# Fitting a helical minibinder to a leucine-rich repeat surface

The site on this leucine-rich repeat domain-containing protein from Triparma poses a mixed chemical problem. Its loops display a nonpolar patch, including methionine, tyrosine and valine, alongside both acidic and basic side chains. A binder must cover the patch without stripping water from charges it cannot pair.

Target sequence: MRQVTKVVFLLNITKFGDCACMYAVNLVVVDIPEGITIIGGASFAGCSSLKEIKFPKSLTSIGSNSFDFCSSLEKVDLLHTNVRVLDGRAFRECTSLREMKVPDSLQEFGTDVFYNCSKLVPSDIDKKDNEAVVAYLRSIQ

Starting binder, 91 residues: GSISFEEYLRLLEEIIRSSESYDEKERRAKELFKKYPPFDIDEILEAVKGDEDMYNALLFLKNMHNLSPEALQKAANFMIFFFVLKRVKKQ

Here is the predicted structure of the unmutated complex.
């Protein structure tokens, strides 16, 4: 069977579509094109091999469940983006995620954004408490 | 006992419209999936046809040859859950 590595070619759009790469289990590296402002809901849900992703400066929001169960994702760098919103469960079950940098613009959270990100914060920080997680991340970046 | 896909969608919508937490809705939806036999992927495709993003994503999954039938069905069921969630939010 043919192994599919999805390379997203986005013409004349500013949103990376809902569920667009859902369960693309062979996807390892993604570079989101400049000009994309919204990563749609569940867009990379179940991308269990995704290790590396680059975010454009134009990005303002990450949709619900967009990286749900990205169990190989180790680092997320949003520092140079304009992200204001991390919607519900955006990084839930990112069990390998150990480093995340967040921009000053980040101010809005859905529920359980970091639930079961077991390597991201010390065990005494409640991973269901998005503001506690982000406060910790800001303190060490 | 089996149910029609239309009845399955109606039960799923009841779960999503409830006042329960997202985690409880997700848990109940997963139990609903376990309770009934898998649906034909083509039937699911027809049901989501009005949501272009989800239709194209599911069609891509159907044509993806490196997923077991069980994994494909699980992905499709989550997509349907997400589709109904979006539809209820629009109302």
């Amino acid at each position: 069977m043919r192994q599919v590595t999805k390379v997203v070619f986005l013409l004349n759009i500013t949103k990376f579509g809902d569920c667009a790469c859902m369960y693309a289990v062979n996807l390892v590296v993604v570079d989101i094109p400049e000009g994309i402002t919204i990563i749609g809901g569940a867009s990379f849900a179940g991308c269990s091999s995704l290790k590396e992703i680059k975010f454009p400066k134009s990005l303002t929001s990450i949709g619900s469940n967009s990286f749900d169960f990205c169990s190989s994702l180790e680092k997320v760098d949003l520092l140079h983006t304009n992200v204001r919103v991390l919607d519900g469960r955006a990084f839930r079950e990112c069990t390998s995620l150990r480093e995340m940098k967040v921009p000053d613009s980040l101010q809005e959270f859905g529920t359980d954004v970091f639930y079961n990100c077991s390597k991201l914060v010390p065990s005494d920080i409640d991973k269901k408490d998005n503001e506690a997680v982000v406060a910790y991340l800001r303190s060490i970046q | 006992g089996s149910i029609s896909f239309e009845e399955y969608l109606r039960l799923l919508e009841e779960i999503i419209r409830s006042s329960e937490s997202y985690d409880e809705k997700e848990r109940r939806a997963k139990e609903l999936f376990k309770k009934y036999p898998p649906f034909d992927i083509d039937e699911i495709l027809e049901a989501v046809k009005g949501d272009e993003d989800m239709y194209n994503a599911l069609l891509f999954l159907k044509n993806m040859h490196n997923l077991s039938p069980e994994a494909l069905q699980k992905a499709a069921n989550f997509m349907i859950f997400f589709f109904v969630l979006k539809r209820v939010k629009k109302q």

All structures and outcomes here are computed predictions, and none comes from an experiment.

Residues belong to the binder unless attributed to the target. At the start, Ala75, Phe78, Met79 and Phe82 of helix 5 cover target Cys19, Met22, Tyr23, Gly41 and Ala42. The preceding loop reaches target Tyr23 through Asn26, while helix 2 pairs acids with target Arg92 and Lys128. Each trial mutates the parent sequence, meaning the best design so far, and is judged against it.

## Trial 1

Upon Y22Q/D23E/M54F, the complex is predicted to form far less readily. In the parent's helix 2, Tyr22 rests against target Arg89 and Asp23 pairs with target Lys128, while Met54 of helix 4 has no consistent partner. The variant cannot be placed reliably on the target, so loss of the aromatic ring is only one possible cause.

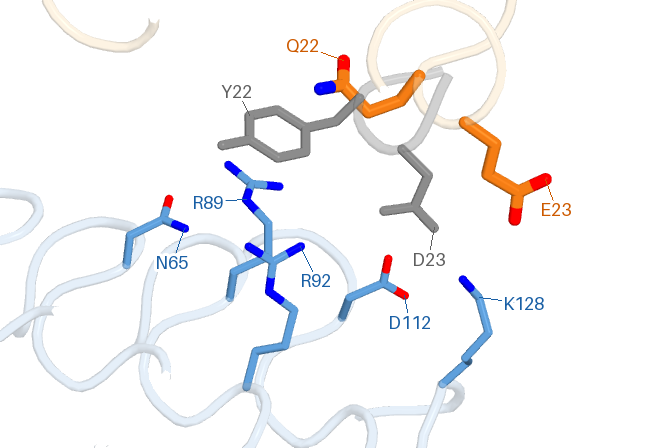
Y22Q/D23E overlaid on the parent pose near target Arg89, Arg92 and Lys128, with old side chains gray, new ones orange and target residues blue. In every panel, a dashed line is a polar contact in that particular model; the discussion ignores those that don't recur across predictions.

## Trial 2

For F60Y/M64W/F82S, the prediction is strongly unfavorable. Originally, Phe60 grazes target Lys6, Met64 lies against target Tyr23 and Ala24, and Phe82 covers target Cys19, Gly41 and Ala42. No dependable arrangement emerges afterward. Serine probably cannot cover those small residues as a ring does, although the bulky tryptophan may also interfere.

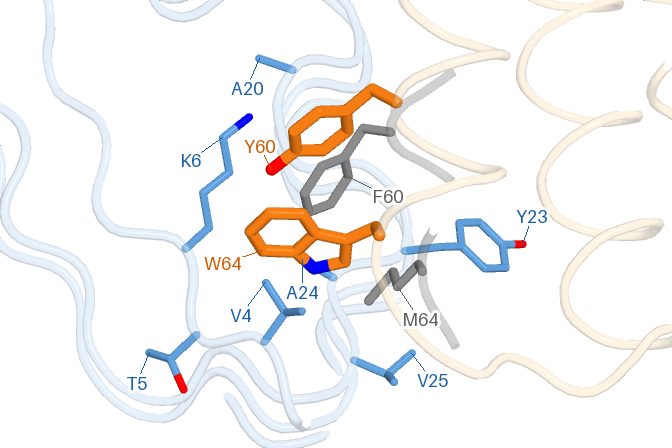
F60Y/M64W overlaid on the parent pose near target Lys6, Tyr23 and Ala24.

## Trial 3

In short, Y22Q/E26Q/A75Y is predicted to be far worse. It removes the ring beside target Arg89, neutralizes the helix 2 acid paired with target Arg92, and puts a large side chain where alanine meets target Tyr23. Crowding and lost attraction are both plausible, but the variant's position is too uncertain to distinguish them.

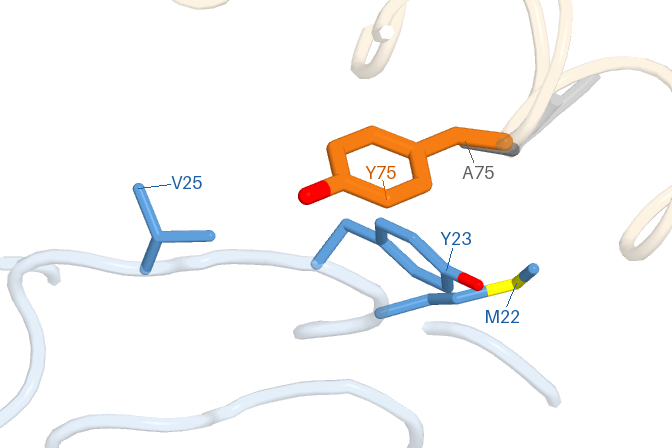
A75Y overlaid on the parent pose near target Met22, Tyr23 and Val25.

## Trial 4

With E26M/L61P/A75G, the modelled complex forms far less readily and has no trustworthy geometry. Methionine cannot keep the salt bridge to target Arg92, and glycine lacks the methyl group that meets target Tyr23. Leu61 only brushes target Met22 and Tyr23, but proline, having no backbone amide hydrogen, may disrupt helix 4.

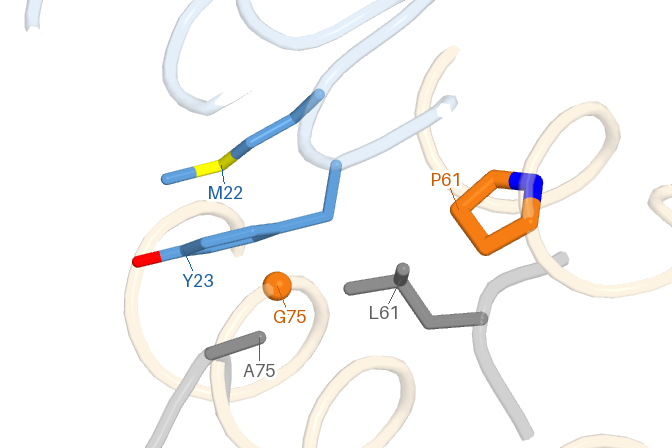
L61P/A75G beside target Met22 and Tyr23.

## Trial 5

The computed effect of M64A/A71I/A76L is favorable, and this variant becomes the parent sequence. Shortening Met64 gives up the loop's contact with target Tyr23 and Ala24. Meanwhile, position 71 of helix 5, previously unengaged, now sets an isoleucine against target Tyr23 and Val25. Position 76 stays out of contact.

The branched hydrocarbon plausibly covers this patch better from a helix than flexible methionine does from a loop, though no mutation is tested alone. Elsewhere, Met79 leaves target Cys19, and Asp53 of helix 4 gains a salt bridge to target Lys15, packing against target Gly17 and a hydrogen bond to the backbone of target Asp18.

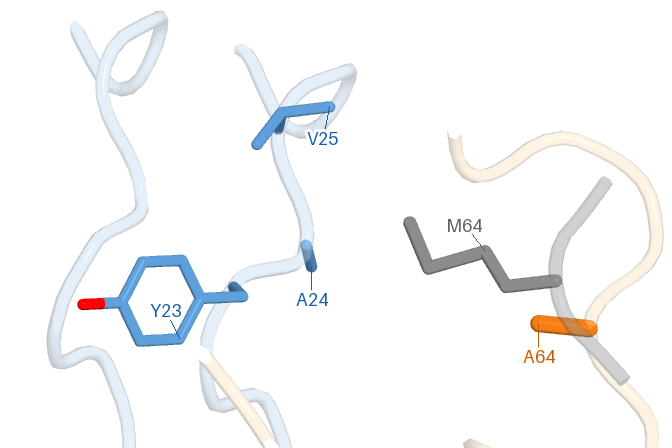
M64A beside target Tyr23, Ala24 and Val25.

## Trial 6

In a word, the prediction for Y22F/D23Y/L67D is worse. Phe22 still leans on target Arg89, but Tyr23 loses the salt bridge to target Lys128, along with a repulsive approach to target Asp112. In the loop, Asp67 abandons leucine's light contact with target Tyr23 and Val25, a surface that offers a carboxylate little compensation for lost water.

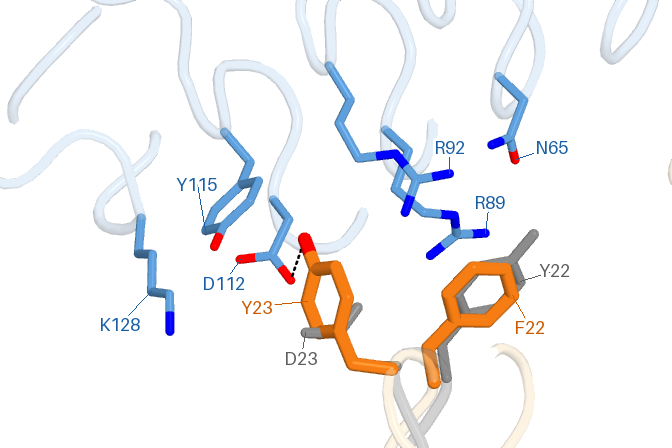
Y22F/D23Y near target Arg89, Asp112 and Lys128.

## Trial 7

After L72Y/F78G/K90N, the complex is expected to form far less readily, and no reliable placement is found. Of these helix 5 residues, only Phe78 engages the target in the parent, at target Met22, Ala42 and Asn65. That does not establish it as the cause, since mutations outside an interface can alter the binder's own fold.

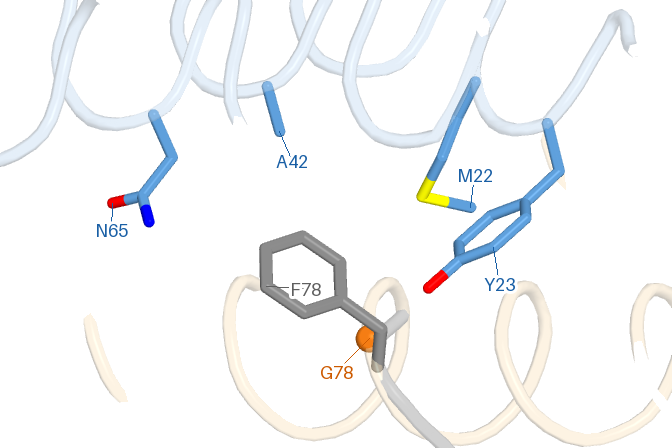
F78G overlaid on the parent pose near target Met22, Ala42 and Asn65.

## Trial 8

E26S/L61P/K74Y is modelled as strongly unfavorable. In the parent, Glu26 pairs with target Arg92 despite nearby target Asp68, Leu61 grazes target Met22, and Lys74 of helix 5 lies along target Tyr23. The new contacts cannot be assigned. As in trial 4, a lost acid accompanies a proline in helix 4, and either could be costly.

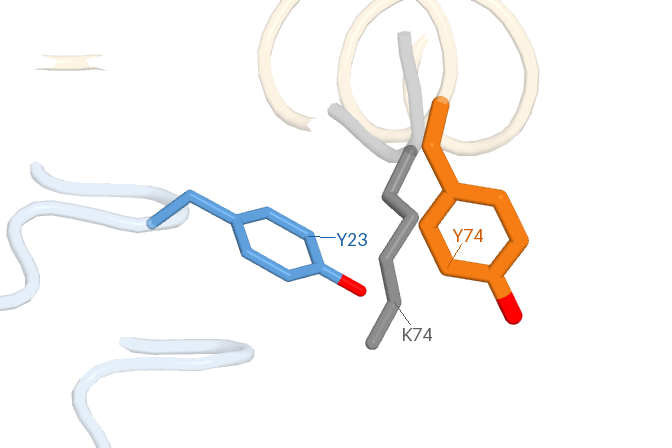
K74Y overlaid on the parent pose beside target Tyr23.

## Trial 9

Put briefly, E13K/L61I/N66G is computed to be far worse. Position 13 of helix 1 has no target partner before or after, Ile61 skims target Met22 as leucine does, and Gly66 loses only a faint loop contact with target Asn26. These small differences do not explain so large a decline.

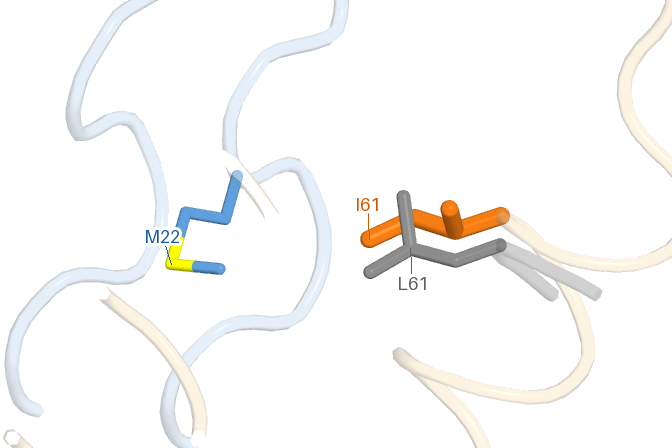
L61I beside target Met22.

## Trial 10

Upon E26D/F78L/F82R, the predicted complex forms less readily. Asp26, one methylene shorter than glutamate, no longer reaches target Arg92. Leu78 keeps target Met22 but releases target Ala42 and Asn65. Arg82 preserves the packing on target Cys19, Gly41 and Ala42 and adds hydrogen bonds to target Ser64 and Asn65, while Lys86 now approaches the like charge of target Lys15. Extra hydrogen bonds thus need not mean a better design.

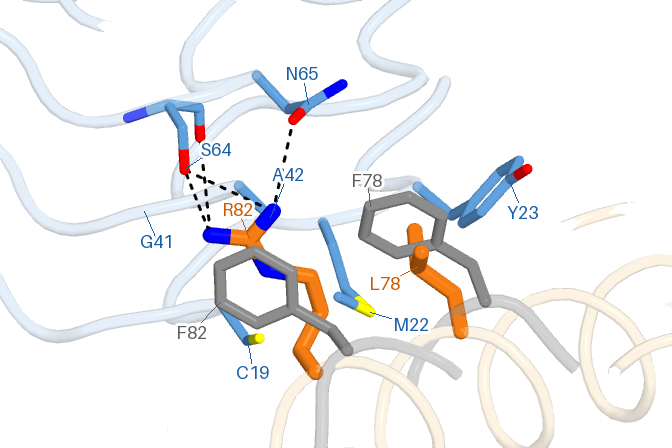
F78L/F82R near target Cys19, Met22, Ala42, Ser64 and Asn65.

## Trial 11

For D23N/N66Q/A75L, the prediction is strongly unfavorable. Asn23 trades the salt bridge with target Lys128 for a hydrogen bond to target Arg92, and Gln66 loses its slight touch on target Asn26. Leu75 reaches target Met22 as well as Tyr23, while Phe78 leaves target Asn65. The larger residue at 75 may shift the seating of helix 5.

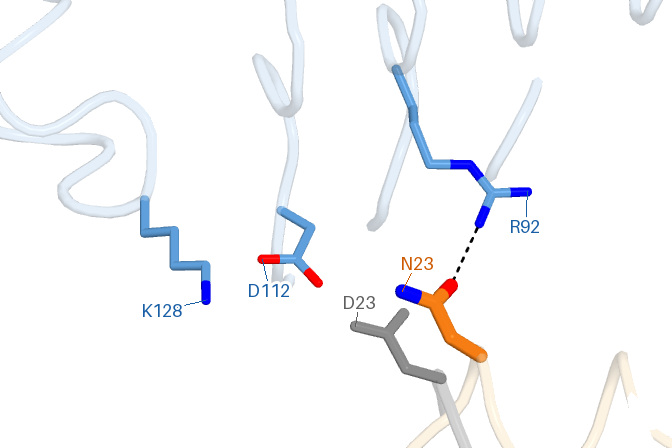
D23N near target Arg92, Asp112 and Lys128.

## Trial 12

The computed verdict on D23I/K74A/F82I is far worse. The mutations remove the charge facing target Lys128, shorten the chain along target Tyr23, and replace the ring over target Cys19, Gly41 and Ala42. A branched isoleucine may fit that shallow surface less well than a flat ring, but the variant yields no credible pose to check.

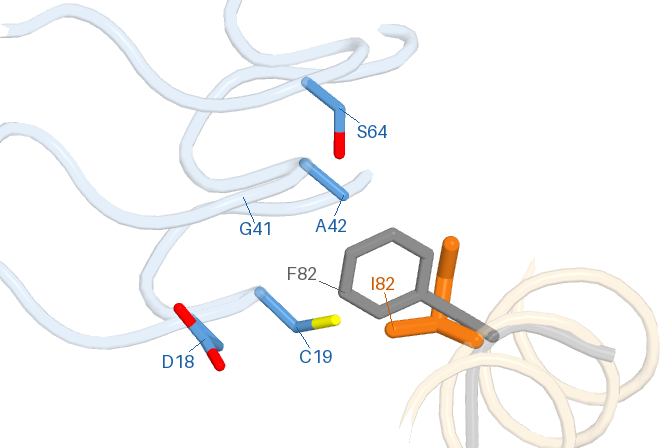
F82I overlaid on the parent pose near target Cys19, Gly41 and Ala42.

## Trial 13

With D53Y/I71M/F78A, the complex is expected to form less readily. Tyr53 loses all of aspartate's interactions with target Lys15, Gly17 and Asp18. Met71 retains target Tyr23 but not Val25, and Ala78 retains only target Met22. Met79 regains target Cys19, which apparently does not offset the losses.

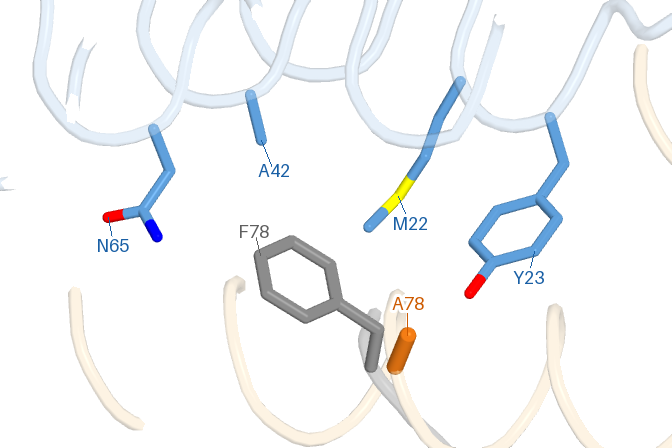
F78A near target Met22, Ala42 and Asn65.

## Trial 14

The modelled effect of D23Y/D53Q/L67I is strongly unfavorable. Gln53 keeps the contact with target Gly17 and the hydrogen bond to the target Asp18 backbone, but loses the salt bridge to target Lys15. The binder's Tyr23 gives up target Lys128 to lie against target Arg92 and Asp112, hydrogen bonding to the latter, and Ile67 disengages. Both lost acids sit near target carboxylates in the parent, so their salt bridges may be worth more than that repulsion costs.

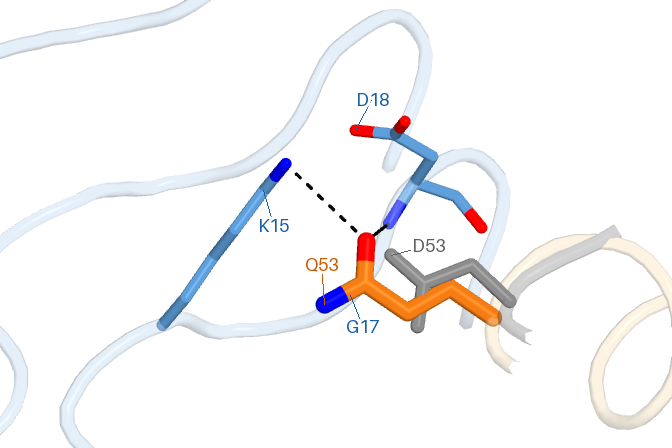
D53Q beside target Lys15, Gly17 and Asp18.

## Trial 15

In a word, L61F/L67M/K74W is predicted to be worse. Phe61 meets target Met22 more fully than leucine, Trp74 takes over the contact with target Tyr23, and Met67 brushes that tyrosine but no longer target Val25. However, Phe82 loses target Cys19, suggesting that added bulk in one place disturbs packing in another.

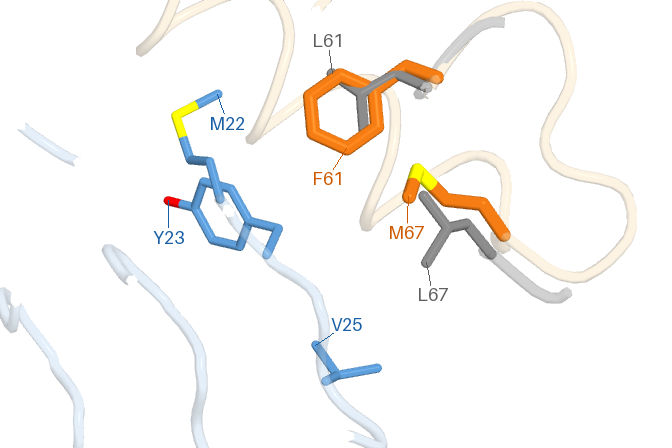
L61F/L67M near target Met22, Tyr23 and Val25.

## Trial 16

After F5Y/N66D/M79Q, the computed complex forms far less readily, and its geometry is unresolved. In the parent, Phe5 of helix 1 has no steady partner, Asn66 grazes target Asn26, and Met79 rests against target Met22. A polar amide probably suits that methionine poorly, though the other mutations may contribute.

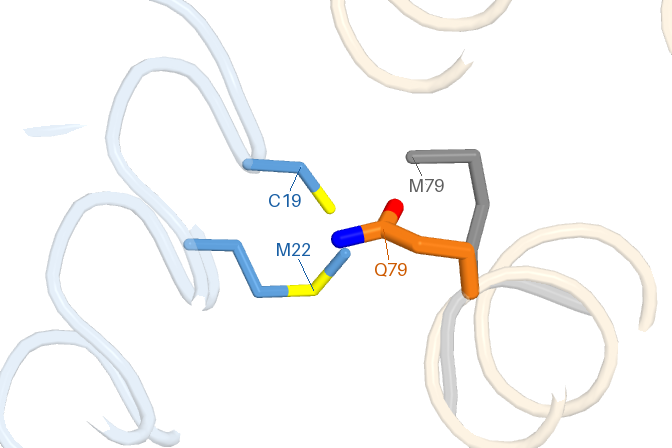
M79Q overlaid on the parent pose near target Cys19 and Met22.

## Trial 17

For S18T/F78G/F83Y, the prediction is favorable, and this variant becomes the parent sequence. Gly78 keeps only a trace of contact with target Met22 and vacates target Ala42 and Asn65. Tyr22 now hydrogen bonds to that asparagine, Met79 regains target Cys19, and Asp23 escapes the like charge of target Asp112. Positions 18 in helix 1 and 83 in helix 5 remain without steady target contacts.

Removing the ring may let its neighbors settle more closely. Yet F78G also appears in the much poorer variant of trial 7, and smaller residues at 78 accompany declines in trials 10 and 13. The companion mutations evidently matter, and glycine cannot take sole credit.

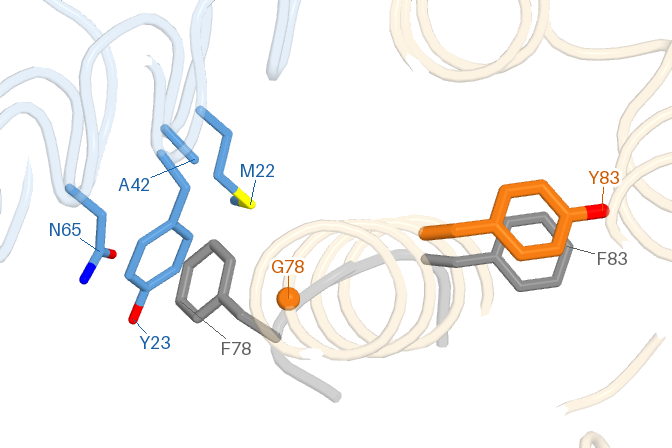
F78G/F83Y with target Met22, Tyr23, Ala42 and Asn65.

## Trial 18

Summed up, the prediction for L45I/N77E/M79K is worse. Positions 45 in helix 3 and 77 in helix 5 engage the target in neither design. Lys79 replaces methionine's packing against target Cys19 and Met22 with hydrogen bonds to their backbones, and Phe82 loses contact with target Asp18. The new bonds may not repay the cost of partly burying a charge.

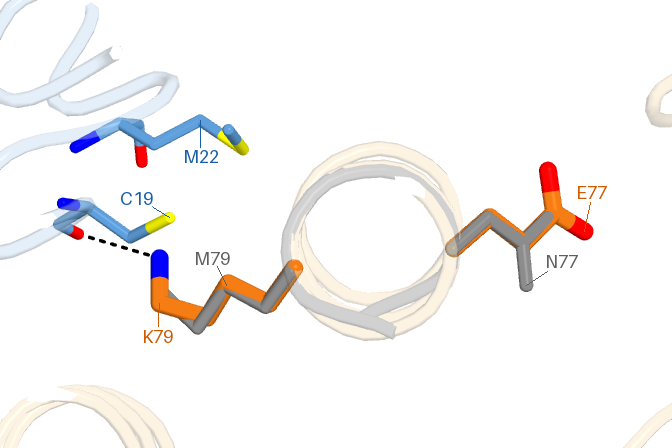
N77E/M79K with target Cys19 and Met22.

## What the target asks of a binder

The best design comes from trial 17 and carries S18T/M64A/A71I/A76L/F78G/F83Y. It is predicted to be far better than the start, and its interface is modelled with confidence.

Final sequence: GSISFEEYLRLLEEIIRTSESYDEKERRAKELFKKYPPFDIDEILEAVKGDEDMYNALLFLKNAHNLSPEILQKALNGMIFFYVLKRVKKQ

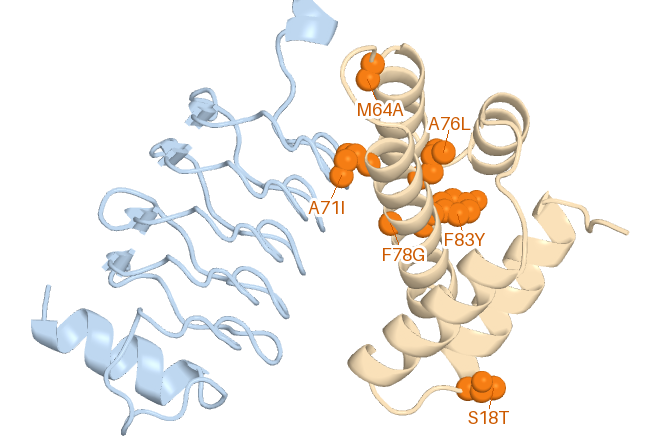
The final complex, with the target pale blue, the binder pale orange and side chains that differ from the start as orange spheres.

The predictions favor a nonpolar face on helix 5: branched Ile71 on target Val25, the Lys74 chain and small Ala75 on target Tyr23, flexible Met79 on target Cys19 and Met22, and aromatic Phe82 over target Asp18, Cys19, Gly41 and Ala42. Met54 and Ala57 also cover target Cys19. Large side chains are not required at 64 or 78.

Around this center, they favor complementary polar groups. Asp53 pairs with target Lys15 and hydrogen bonds to the target Asp18 backbone, while Lys86 pairs with that aspartate's side chain. Asp23 and Glu26 both engage target Arg92 in the final model, and Tyr22 offers a ring to target Arg89 and a hydrogen bond to target Asn65.

The predictions disfavor variants that neutralize these acids, shorten Glu26, enlarge Ala75, make position 79 polar, replace Phe82 or put proline in helix 4. Because every trial combines mutations, these preferences are inferences, and each is best judged by its effect on the whole interface.